# Shaping an antibody against a bacterial metal-dependent regulator

The target is a metal-dependent transcriptional regulator from bacteria, or possibly one domain of it. Its site combines an exposed loop, the neighbouring helices and a few strand residues.

Target sequence: MTPKREDYLKLIFELGGDEVKVNNKQIVSGLDVSAASVSEMISKLVKEDLVEHSPYQGVQLTEKGLKKASTLIRKHRIWEVFLVEHLNYTWND

Starting antibody Fv: VH: EVQLVQSGAEVKKPGASVKVSCKASGYDFTLFAIHWVRQAPGQGLEWMGRIIIFLGKTNYAQKFQGRVTMTRDTSISTAYMELSRLRSDDTAVYYCARTKLSYWGQGTLVTVSS VL: QSVLTQPPSVSEAPRQRVTISCSGSSSIIGNNQIHWYQQLPGKAPKLLIYYDDERAAGVSDRFSGSKSGTSASLAISGLQSEDEADYYCAAVGSGIGVYVFGGGTKLTVL

Backbone model:
């Protein structure tokens, strides 16, 4: 399964991309994808104004990217909590 | 213009708690974190922790884990830092600062004395 | 004892150049990004340099940062009396709990 733009944004945020620049090696390792795939996706994210790229140093989230990443993380948490509560309820009944 | 305006100085007794506020203006408060940094008299800067405003997620320095609570109220663009079980060596100026510590509040002196 | 070590004080004559060091382990310095802050007497700190060597908006090009191995440095050229302040390095990264400050360096312009 190929990681999507959203998986990259969430990982960059989890690695501290609001405070620090996240290098490509960290992304390669975190998503288990090739360096070429990482470079291609970063180019797309830059074009969408979701990250800023510094050659040899990596990427950091823009304000737009930070908002999108935070929203994705918040939605995922709410959905997981709902499923756990629903499954536990139906299982015990 | 980005501004962080903090609550006024406080005097506390050992064992009490203090809650310092930090009101933000000039930017979208929910897009950034607020960090808290303190400075004891004549001493250096000490990072205490941060809160990611949109998520309400906190990271605390290990030294303060269990004594510090960082919260926010997005309806009034205000972050809070509460430090409990105060002791004399908690006497310091407490600063709030935005992501990357790029903008700082004016500081709040908290004095802990018997 | 601080993870990042700075000299307690440095001094230099007006119009000269000074370097303030920030030392740590190769993992702390090499794995994290270094910011520098200026604190004028009685004032809140001010961001000078972030990401090792990038100047914050409005900061004079007399200030520069660099990083190598186990050390980071803040250089100030053309020293002015207004540069008398405390200077702090900070390491930034998820592996160190987000921020760690050095002990600070008092700069005197003689």
């Amino acid at each position: 399964m190929t990681p999507k733009r959203e998986d990259y944004l969430k990982l960059i945020f989890e690695l501290g991309g609001d405070e620090v620049k996240v290098n490509n090696k960290q992304i390669v390792s975190g998503l288990d994808v090739s360096a070429a795939s990482v470079s291609e996706m970063i180019s797309k994210l830059v074009k969408e104004d979701l990250v800023e790229h510094s050659p040899y140093q990596g990427v950091q989230l823009t304000e737009k990217g930070l908002k999108k990443a935070s929203t994705l993380i918040r939605k995922h948490r709410i959905w997981e909590v709902f499923l756990v509560e629903h499954l536990n309820y139906t299982w015990n009944d | 213009e980005v501004q962080l305006v903090q609550s006024g100085a406080e005097v506390k007794k050992p064992g009490a708690s203090v809650k310092v506020s930090c009101k933000a203006s000039g930017y979208d408060f929910t897009l950034f974190a607020i960090h808290w940094v303190r400075q004891a008299p004549g001493q250096g800067l000490e990072w205490m922790g941060r809160i990611i405003i949109f998520l309400g997620k906190t990271n605390y320095a290990q030294k303060f884990q269990g004594r510090v609570t960082m919260t926010r109220d997005t309806s009034i663009s205000t972050a809070y830092m509460e430090l409990s079980r105060l002791r004399s060596d908690d006497t310091a100026v407490y600063y709030c600062a935005r992501t990357k510590l790029s903008y700082w509040g004016q500081g709040t002196l908290v004095t802990v004395s018997s | 004892q601080s993870v990042l070590t700075q000299p307690p004080s440095v001094s230099e004559a007006p119009r000269q150049r000074v370097t303030i060091s920030c030392s740590g382990s190769s993992s702390i310095i090499g794995n994290n990004q270094i910011h520098w802050y200026q604190q004028l007497p009685g004032k809140a700190p001010k961001l000078l340099i972030y990401y090792d060597d990038e100047r914050a908006a409005g900061v004079s090009d007399r200030f520069s940062g660099s990083k190598s191995g186990t050390s980071a440095s803040l250089a100030i050229s053309g020293l002015q009396s207004e540069d008398e302040a405390d200077y702090y390095c900070a390491a930034v990264g998820s592996g160190i709990g987000v921020y760690v400050f050095g002990g600070g360096t008092k700069l005197t312009v003689l």

All structures and binding effects here are computed predictions, with no experimental measurements behind them. Numbering runs sequentially along each chain. Binder residues are marked heavy or light, and unmarked residues belong to the target.

At the start, both antibody chains surround the target's D18, E19, V20 and K21, while hydrophobic heavy-chain residues rest on F13 and the helix carrying E63 to R74. This design is the first running best.

## Heavy F32L, heavy L55R and light S94A

Would you class these swaps as raising, lowering or preserving predicted affinity? They lower it sharply and are discarded.

Heavy F32 originally rests on E63, heavy L55 lies against F13, I73 and R74, and light S94 grazes L15. The variant has no reliable pose. An arginine near R74 could be repelled, but the three effects cannot be separated.

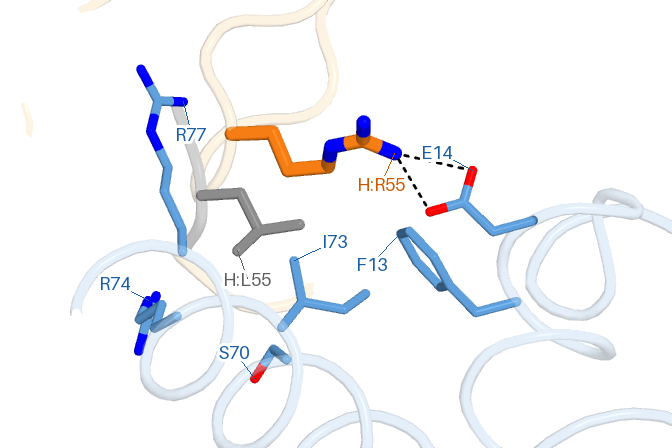
Heavy L55R is shown near F13, I73, R74 and R77, with the old side chain gray, the new one orange and target residues blue. These views use one predicted model apiece and draw its polar contacts as dashes; the text goes by what most predictions agree on, which may be fewer bonds.

## Heavy I52V and light Y51H

What do you predict this pair does to target engagement? Probably very little, so the starting design stays.

The shorter heavy V52 only brushes F13. Light H51 keeps the packing on V20 and K21, and trades tyrosine's hydrogen bond to Q60 for one to the E19 backbone. Light G95 also gains a backbone hydrogen bond with L15, so gains and losses may cancel.

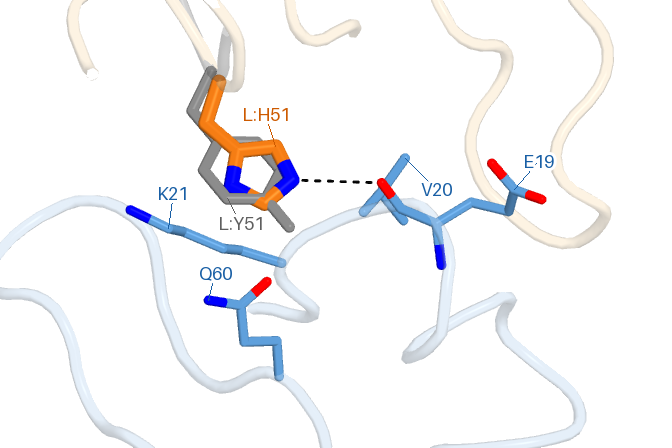
Light Y51H is shown with target E19, V20, K21 and Q60.

## Heavy I52V, light E54Q and light V92T

Do these swaps bring stronger predicted binding than the running best? No, modelled binding weakens, and they are dropped.

Neutral glutamine cannot keep light E54's salt bridge to K21. Heavy V52 and light T92 only skim F13 and V20, where their predecessors pack, and the pose shifts. Any of these losses could contribute.

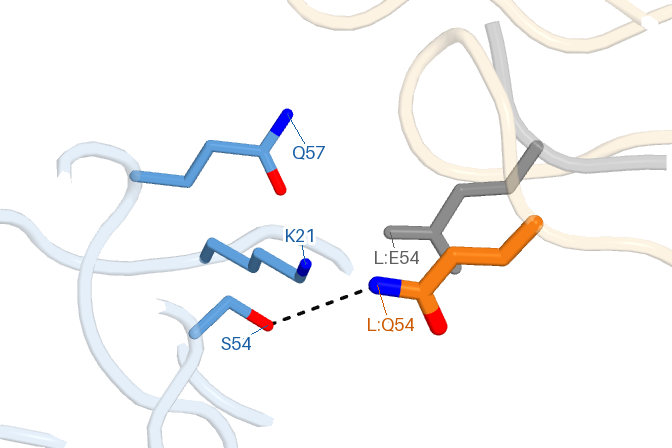
Light E54Q is shown with target K21, S54 and Q57.

## Light N31T and light Q33E

Does this pair strengthen the binder's modelled hold? No, the predicted hold gets weaker, and neither swap stays.

Light position 31 has no steady contact either way. Light E33 keeps the hydrogen bond to the K21 backbone but stops packing on that lysine, and heavy L55 leaves I73 and R74. Notice that placing a glutamate near a lysine does not guarantee a salt bridge.

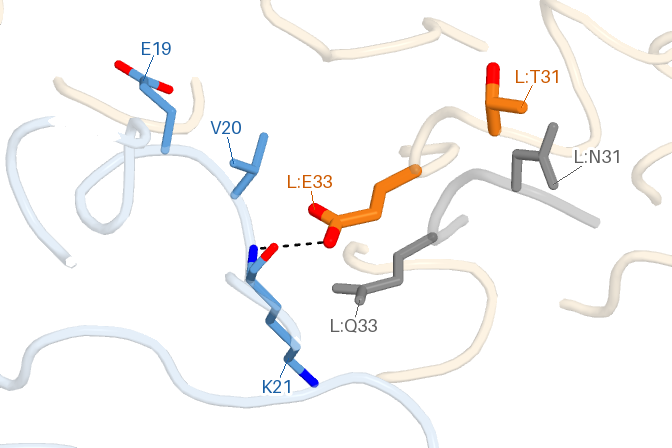
Light Q33E and light N31T are shown with target E19, V20 and K21.

## Light S94P

Do you think light S94P leaves the target more firmly bound in the prediction? No, it is expected to be held about as firmly, and the running best stands.

Serine grazes L15, while proline grazes L15 and V20. This peripheral position seems to accept a stiffer backbone without profiting from it.

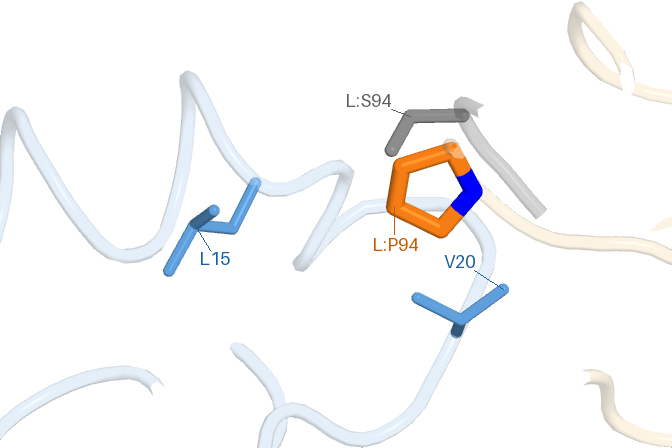
Light S94P is shown with target L15 and V20.

## Heavy A33Y

Is heavy A33Y likely to enhance affinity, reduce it or leave it alone? Computed affinity falls a long way, and the swap is rejected.

Alanine sits just within reach of E19, and with tyrosine no dependable pose emerges. The large ring probably lacks room where the target loop meets the heavy chain.

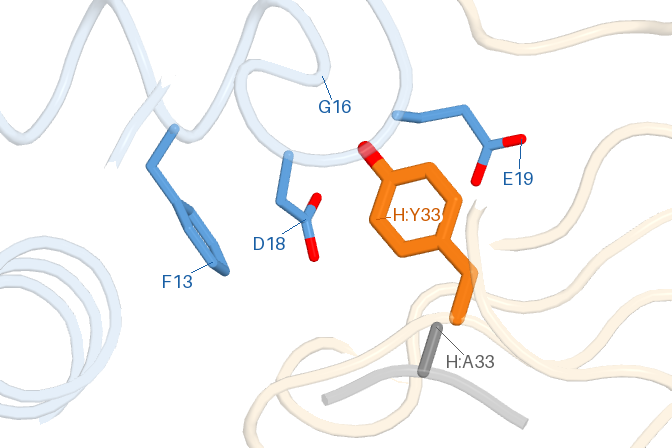
Heavy A33Y is shown with target F13, G16, D18 and E19.

## Heavy L55Y

What consequence would you expect from heavy L55Y? Probably much weaker engagement, so leucine stays.

Leucine fits against F13, I73 and R74, whereas the tyrosine variant cannot be placed with confidence. Both residues offer hydrophobic surface, which suggests that size and shape matter here.

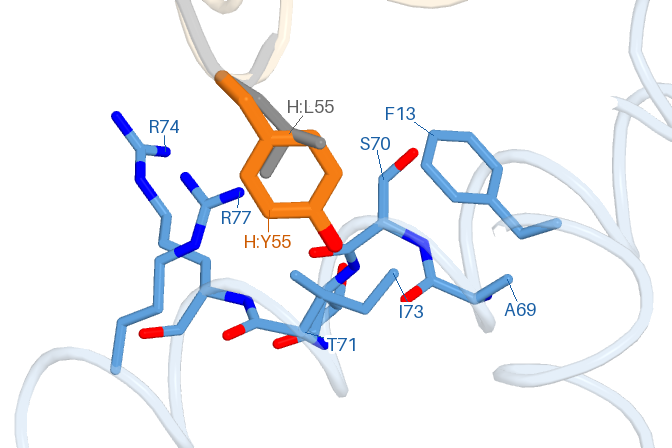
Heavy L55Y, laid onto the earlier design's pose, is shown with target F13, S70, I73, R74 and R77.

## Heavy A33S and light G95N

Does this pair produce stronger computed binding than the running best? Yes, stronger binding is predicted, and both swaps are carried forward.

Heavy S33 brushes D18 as well as E19, while light N95, like the glycine before it, has no steady partner. Elsewhere, heavy F54 trades T71 for F13 and I73, heavy L55 reaches R77, and heavy R50 loses its salt bridges to D18 and E19. Better helix packing may outweigh that loss, but the contacts do not reveal which swap helps.

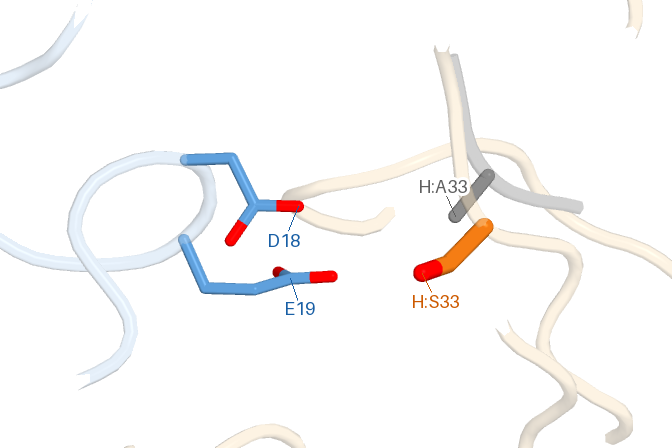
Heavy A33S is shown with target D18 and E19.

## Heavy F32L, heavy F54L and light S94I

Do these swaps tighten the predicted grip? No, the modelled grip loosens, and all are set aside.

Heavy F32 packs against E63 and L66, but its replacement only skims D18 and L66. Heavy L54 keeps the phenylalanine's partners. Light I94 gains packing on V20 while light Q33 and light Y51 lose theirs, so a new contact may come at the expense of existing ones.

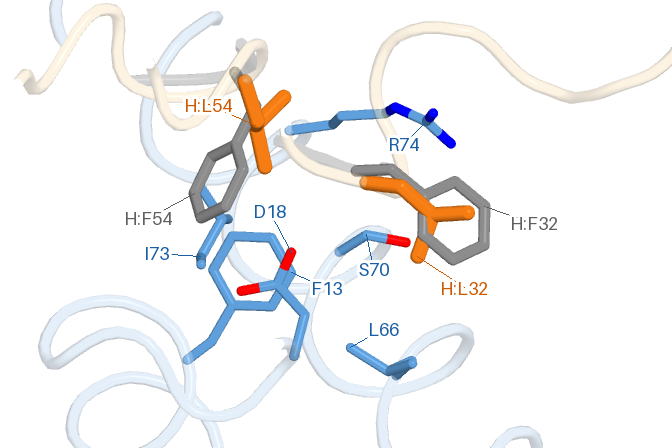
Heavy F54L and heavy F32L are shown near target F13, L66, S70, I73 and R74, with the old binder laid onto the new pose.

## Heavy K100R and light Q33T

Would you expect this pair to hold the target more firmly than the running best does? No, less firmly by prediction, so it is not kept.

Heavy R100 reproduces lysine's hydrogen bonds with D18 and E19. Light T33, shorter than glutamine, loses the packing on V20 and K21 and the bond to the K21 backbone. That makes the light swap the likelier cause, though it is not tested alone.

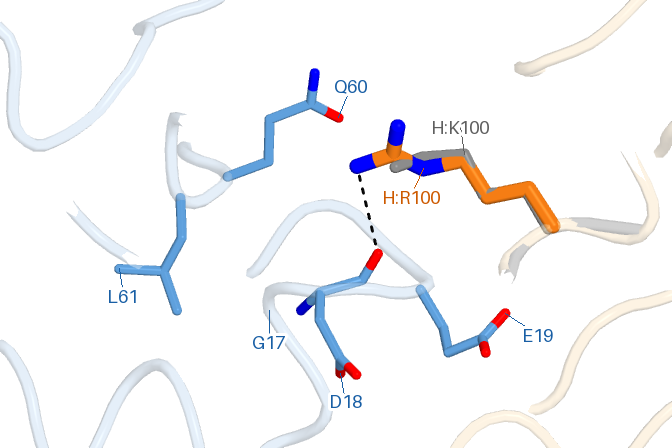
Heavy K100R is shown with target G17, D18, E19 and Q60.

## Heavy S33P

How would you classify heavy S33P: favorable, unfavorable or neutral for predicted affinity? It is strongly unfavorable, and serine remains.

Both residues make only glancing contact with D18 and E19, so the contacts do not explain the drop. Proline removes a backbone hydrogen-bond donor and restricts rotation, which might strain this binder loop.

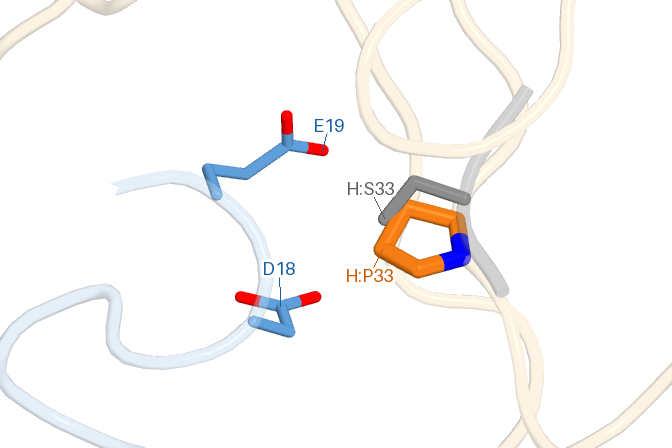
Heavy S33P is shown with target D18 and E19.

## Light Y51F

What is your prediction for engagement after light Y51F? Probably stronger engagement, and this becomes the running best.

Removing the hydroxyl gives up the hydrogen bond to Q60. Yet the ring still lies against V20, K21 and Q60, and now meets E19 too. Burying a hydroxyl costs it its contact with water, and here that bond may not repay the cost.

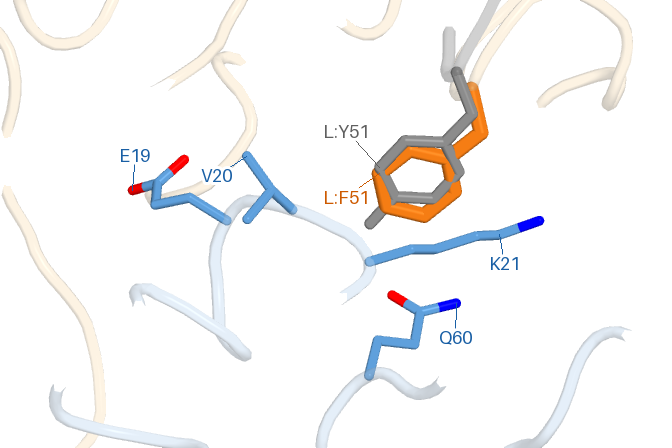
Light Y51F is shown with target E19, V20, K21 and Q60.

## Heavy L31I, light S94P and light G97I

Do these swaps yield stronger modelled binding than the running best? Yes, predicted binding improves, and all three are adopted.

Light I97 settles against G16, E19 and V20, where glycine has no lasting contact. Heavy I31 keeps K67 but lets go of L66, light P94 has no steady partner, and heavy R50 regains its salt bridge to D18. The added light-chain packing is a plausible explanation, although this trial does not isolate it.

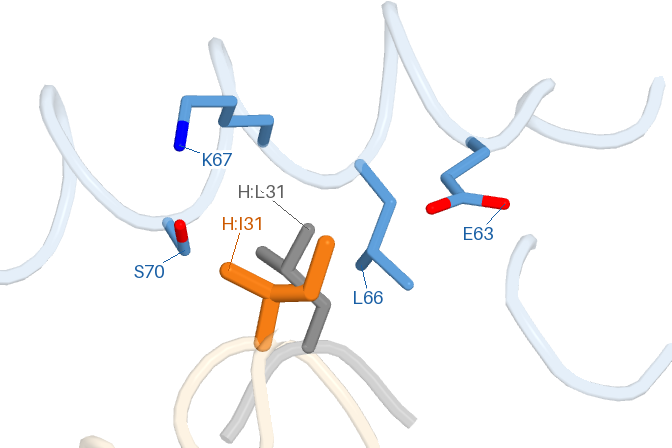
Heavy L31I is shown with target E63, L66, K67 and S70.

## Heavy L55I and light Y99R

Does this pair reinforce the computed hold on the target? No, predicted binding gets far weaker, and the pair is discarded.

Heavy I55 rests on R77 in place of I73. Light R99 turns tyrosine's hydrogen bond with E19 into a salt bridge, but heavy R50 loses D18, and light I97 loses G16 and E19. An attractive charge pair apparently cannot make up for the disruption that comes with these swaps.

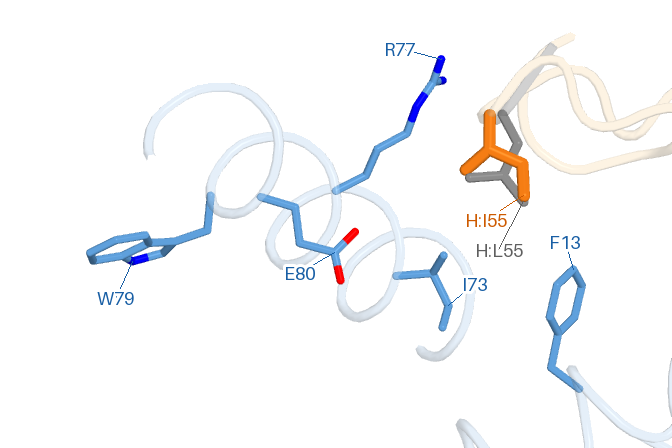
Heavy L55I is shown with target F13, I73 and R77.

## Heavy R50M, heavy F54L and light I97K

Do you suppose these swaps leave the target more firmly held in the model? No, it is predicted to be held less firmly, so the running best is unchanged.

Uncharged heavy M50 cannot bridge to D18, and light K97 gives up the packing on G16, E19 and V20. Heavy L54 loses F13 while gaining a hydrogen bond from its backbone to R77. Light E54 also ends up near the like-charged target E52, so several causes are possible.

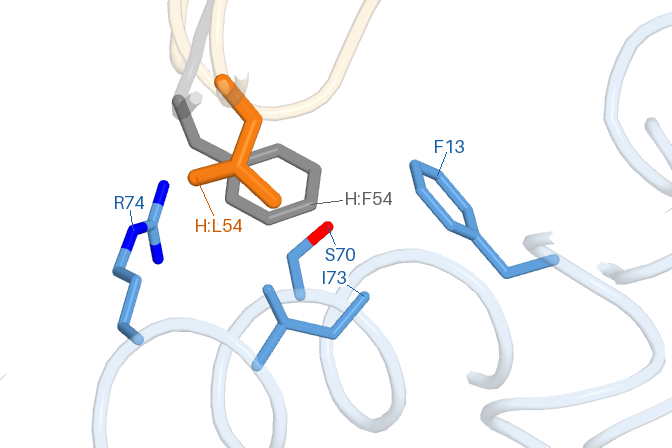
Heavy F54L is shown with target F13, S70, I73 and R74.

## Heavy I31L, light Q33E and light F51Y

Does this combination count as enhancing, reducing or neutral for expected affinity? It reduces it greatly and is rejected.

Heavy L31 recovers L66, but light E33 again stops packing on K21. Light Y51 regains the hydrogen bond to Q60 and leaves E19. Heavy R50 and heavy T99 both lose D18, suggesting a poorer fit around the target loop.

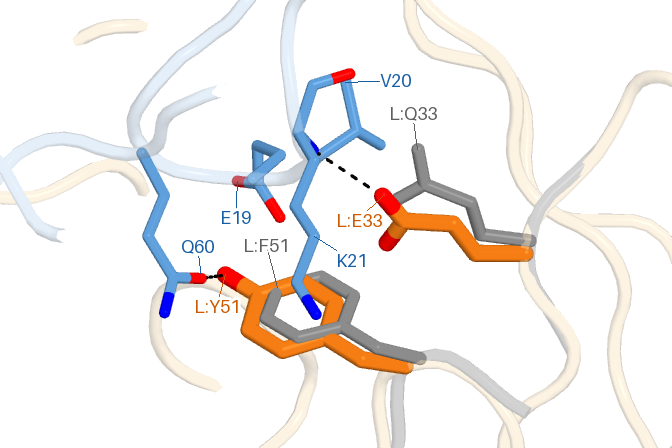
Light F51Y and light Q33E are shown with target E19, V20, K21 and Q60.

## Heavy I52Y

What should we expect heavy I52Y to do to engagement? Probably weaken it, so isoleucine stays.

Tyrosine keeps the contact with F13, adds L66 and S70, and hydrogen-bonds to S70. Meanwhile heavy F32 loses L66, and heavy F54 loses F13 and I73. The larger ring seems to win its contacts by displacing its neighbours.

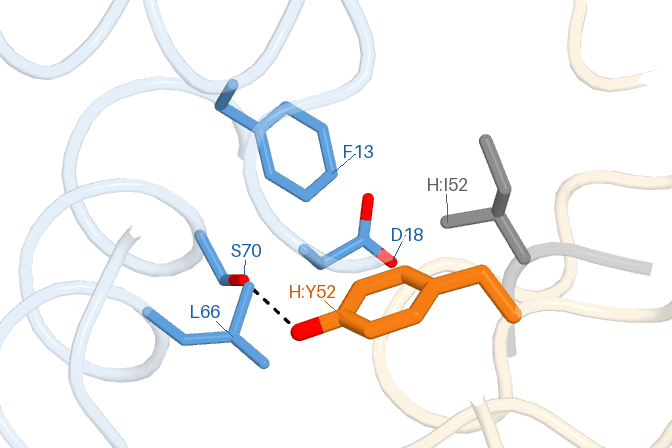
Heavy I52Y is shown with target F13, D18, L66 and S70.

## Light F51Y

Does light F51Y alone bring stronger predicted binding than the running best? No, computed binding weakens, and phenylalanine is retained.

The hydrogen bond to Q60 returns, while the ring's packing on E19 and heavy R50's salt bridge to D18 disappear. This agrees with the earlier swap in the opposite direction. The drop is smaller than when heavy I31L and light Q33E come along, suggesting that one or both add a penalty.

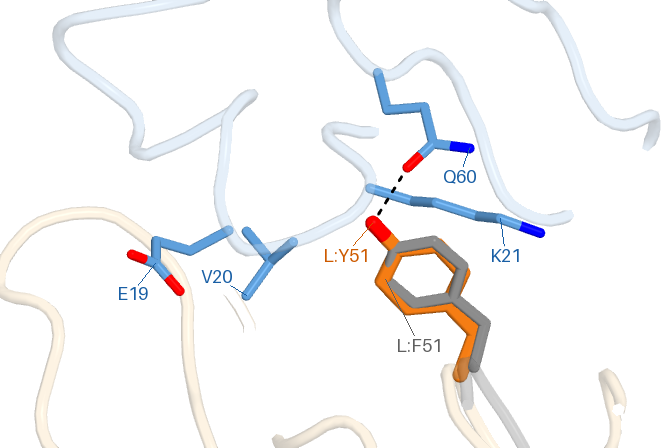
Light F51Y is shown with target E19, V20, K21 and Q60.

## What this target wants from a binder

The best design overall carries heavy L31I and A33S with light Y51F, S94P, G95N and G97I. Its predicted binding is far better than the starting design's, and its interface is modelled with moderate confidence.

Final design: VH: EVQLVQSGAEVKKPGASVKVSCKASGYDFTIFSIHWVRQAPGQGLEWMGRIIIFLGKTNYAQKFQGRVTMTRDTSISTAYMELSRLRSDDTAVYYCARTKLSYWGQGTLVTVSS VL: QSVLTQPPSVSEAPRQRVTISCSGSSSIIGNNQIHWYQQLPGKAPKLLIYFDDERAAGVSDRFSGSKSGTSASLAISGLQSEDEADYYCAAVGPNIIVYVFGGGTKLTVL

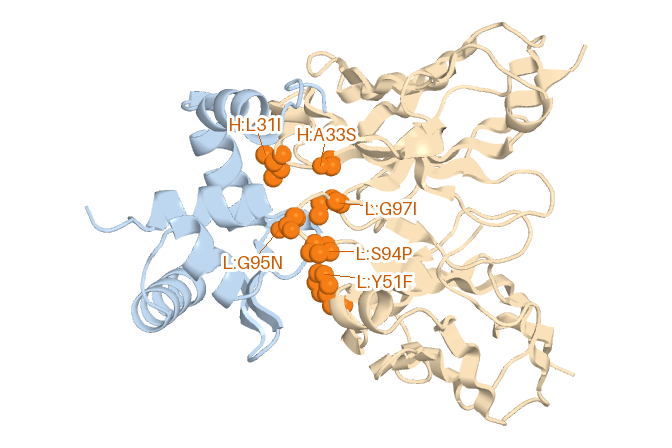
The whole final complex is shown with the target pale blue, the binder pale orange and side chains that differ from the start as orange spheres.

Around D18 to K21, the predictions favor polar anchors bordered by hydrophobic packing. Heavy H35, heavy K100 and light Y99 hydrogen-bond to E19, heavy R50 pairs with D18, light E54 pairs with K21, and light Q33 reaches the K21 backbone. Light F51, light V92 and light I97 cover V20. The clearest single preference is phenylalanine over tyrosine at light position 51.

On the helices, they favor closely fitted hydrophobic side chains: heavy I31 on K67, heavy F32 on E63 and L66, heavy I52 and heavy F54 on F13, and heavy L55 on I73. Heavy position 33 suits a small residue such as serine or alanine.

The predictions argue against tyrosine at heavy positions 33, 52 and 55, and against proline at heavy position 33. Less directly, the combined swaps discourage replacing light Q33, neutralizing light E54, or putting positive charges at heavy position 55 and light positions 97 and 99. Throughout, they suggest judging an added contact by what its neighbours give up.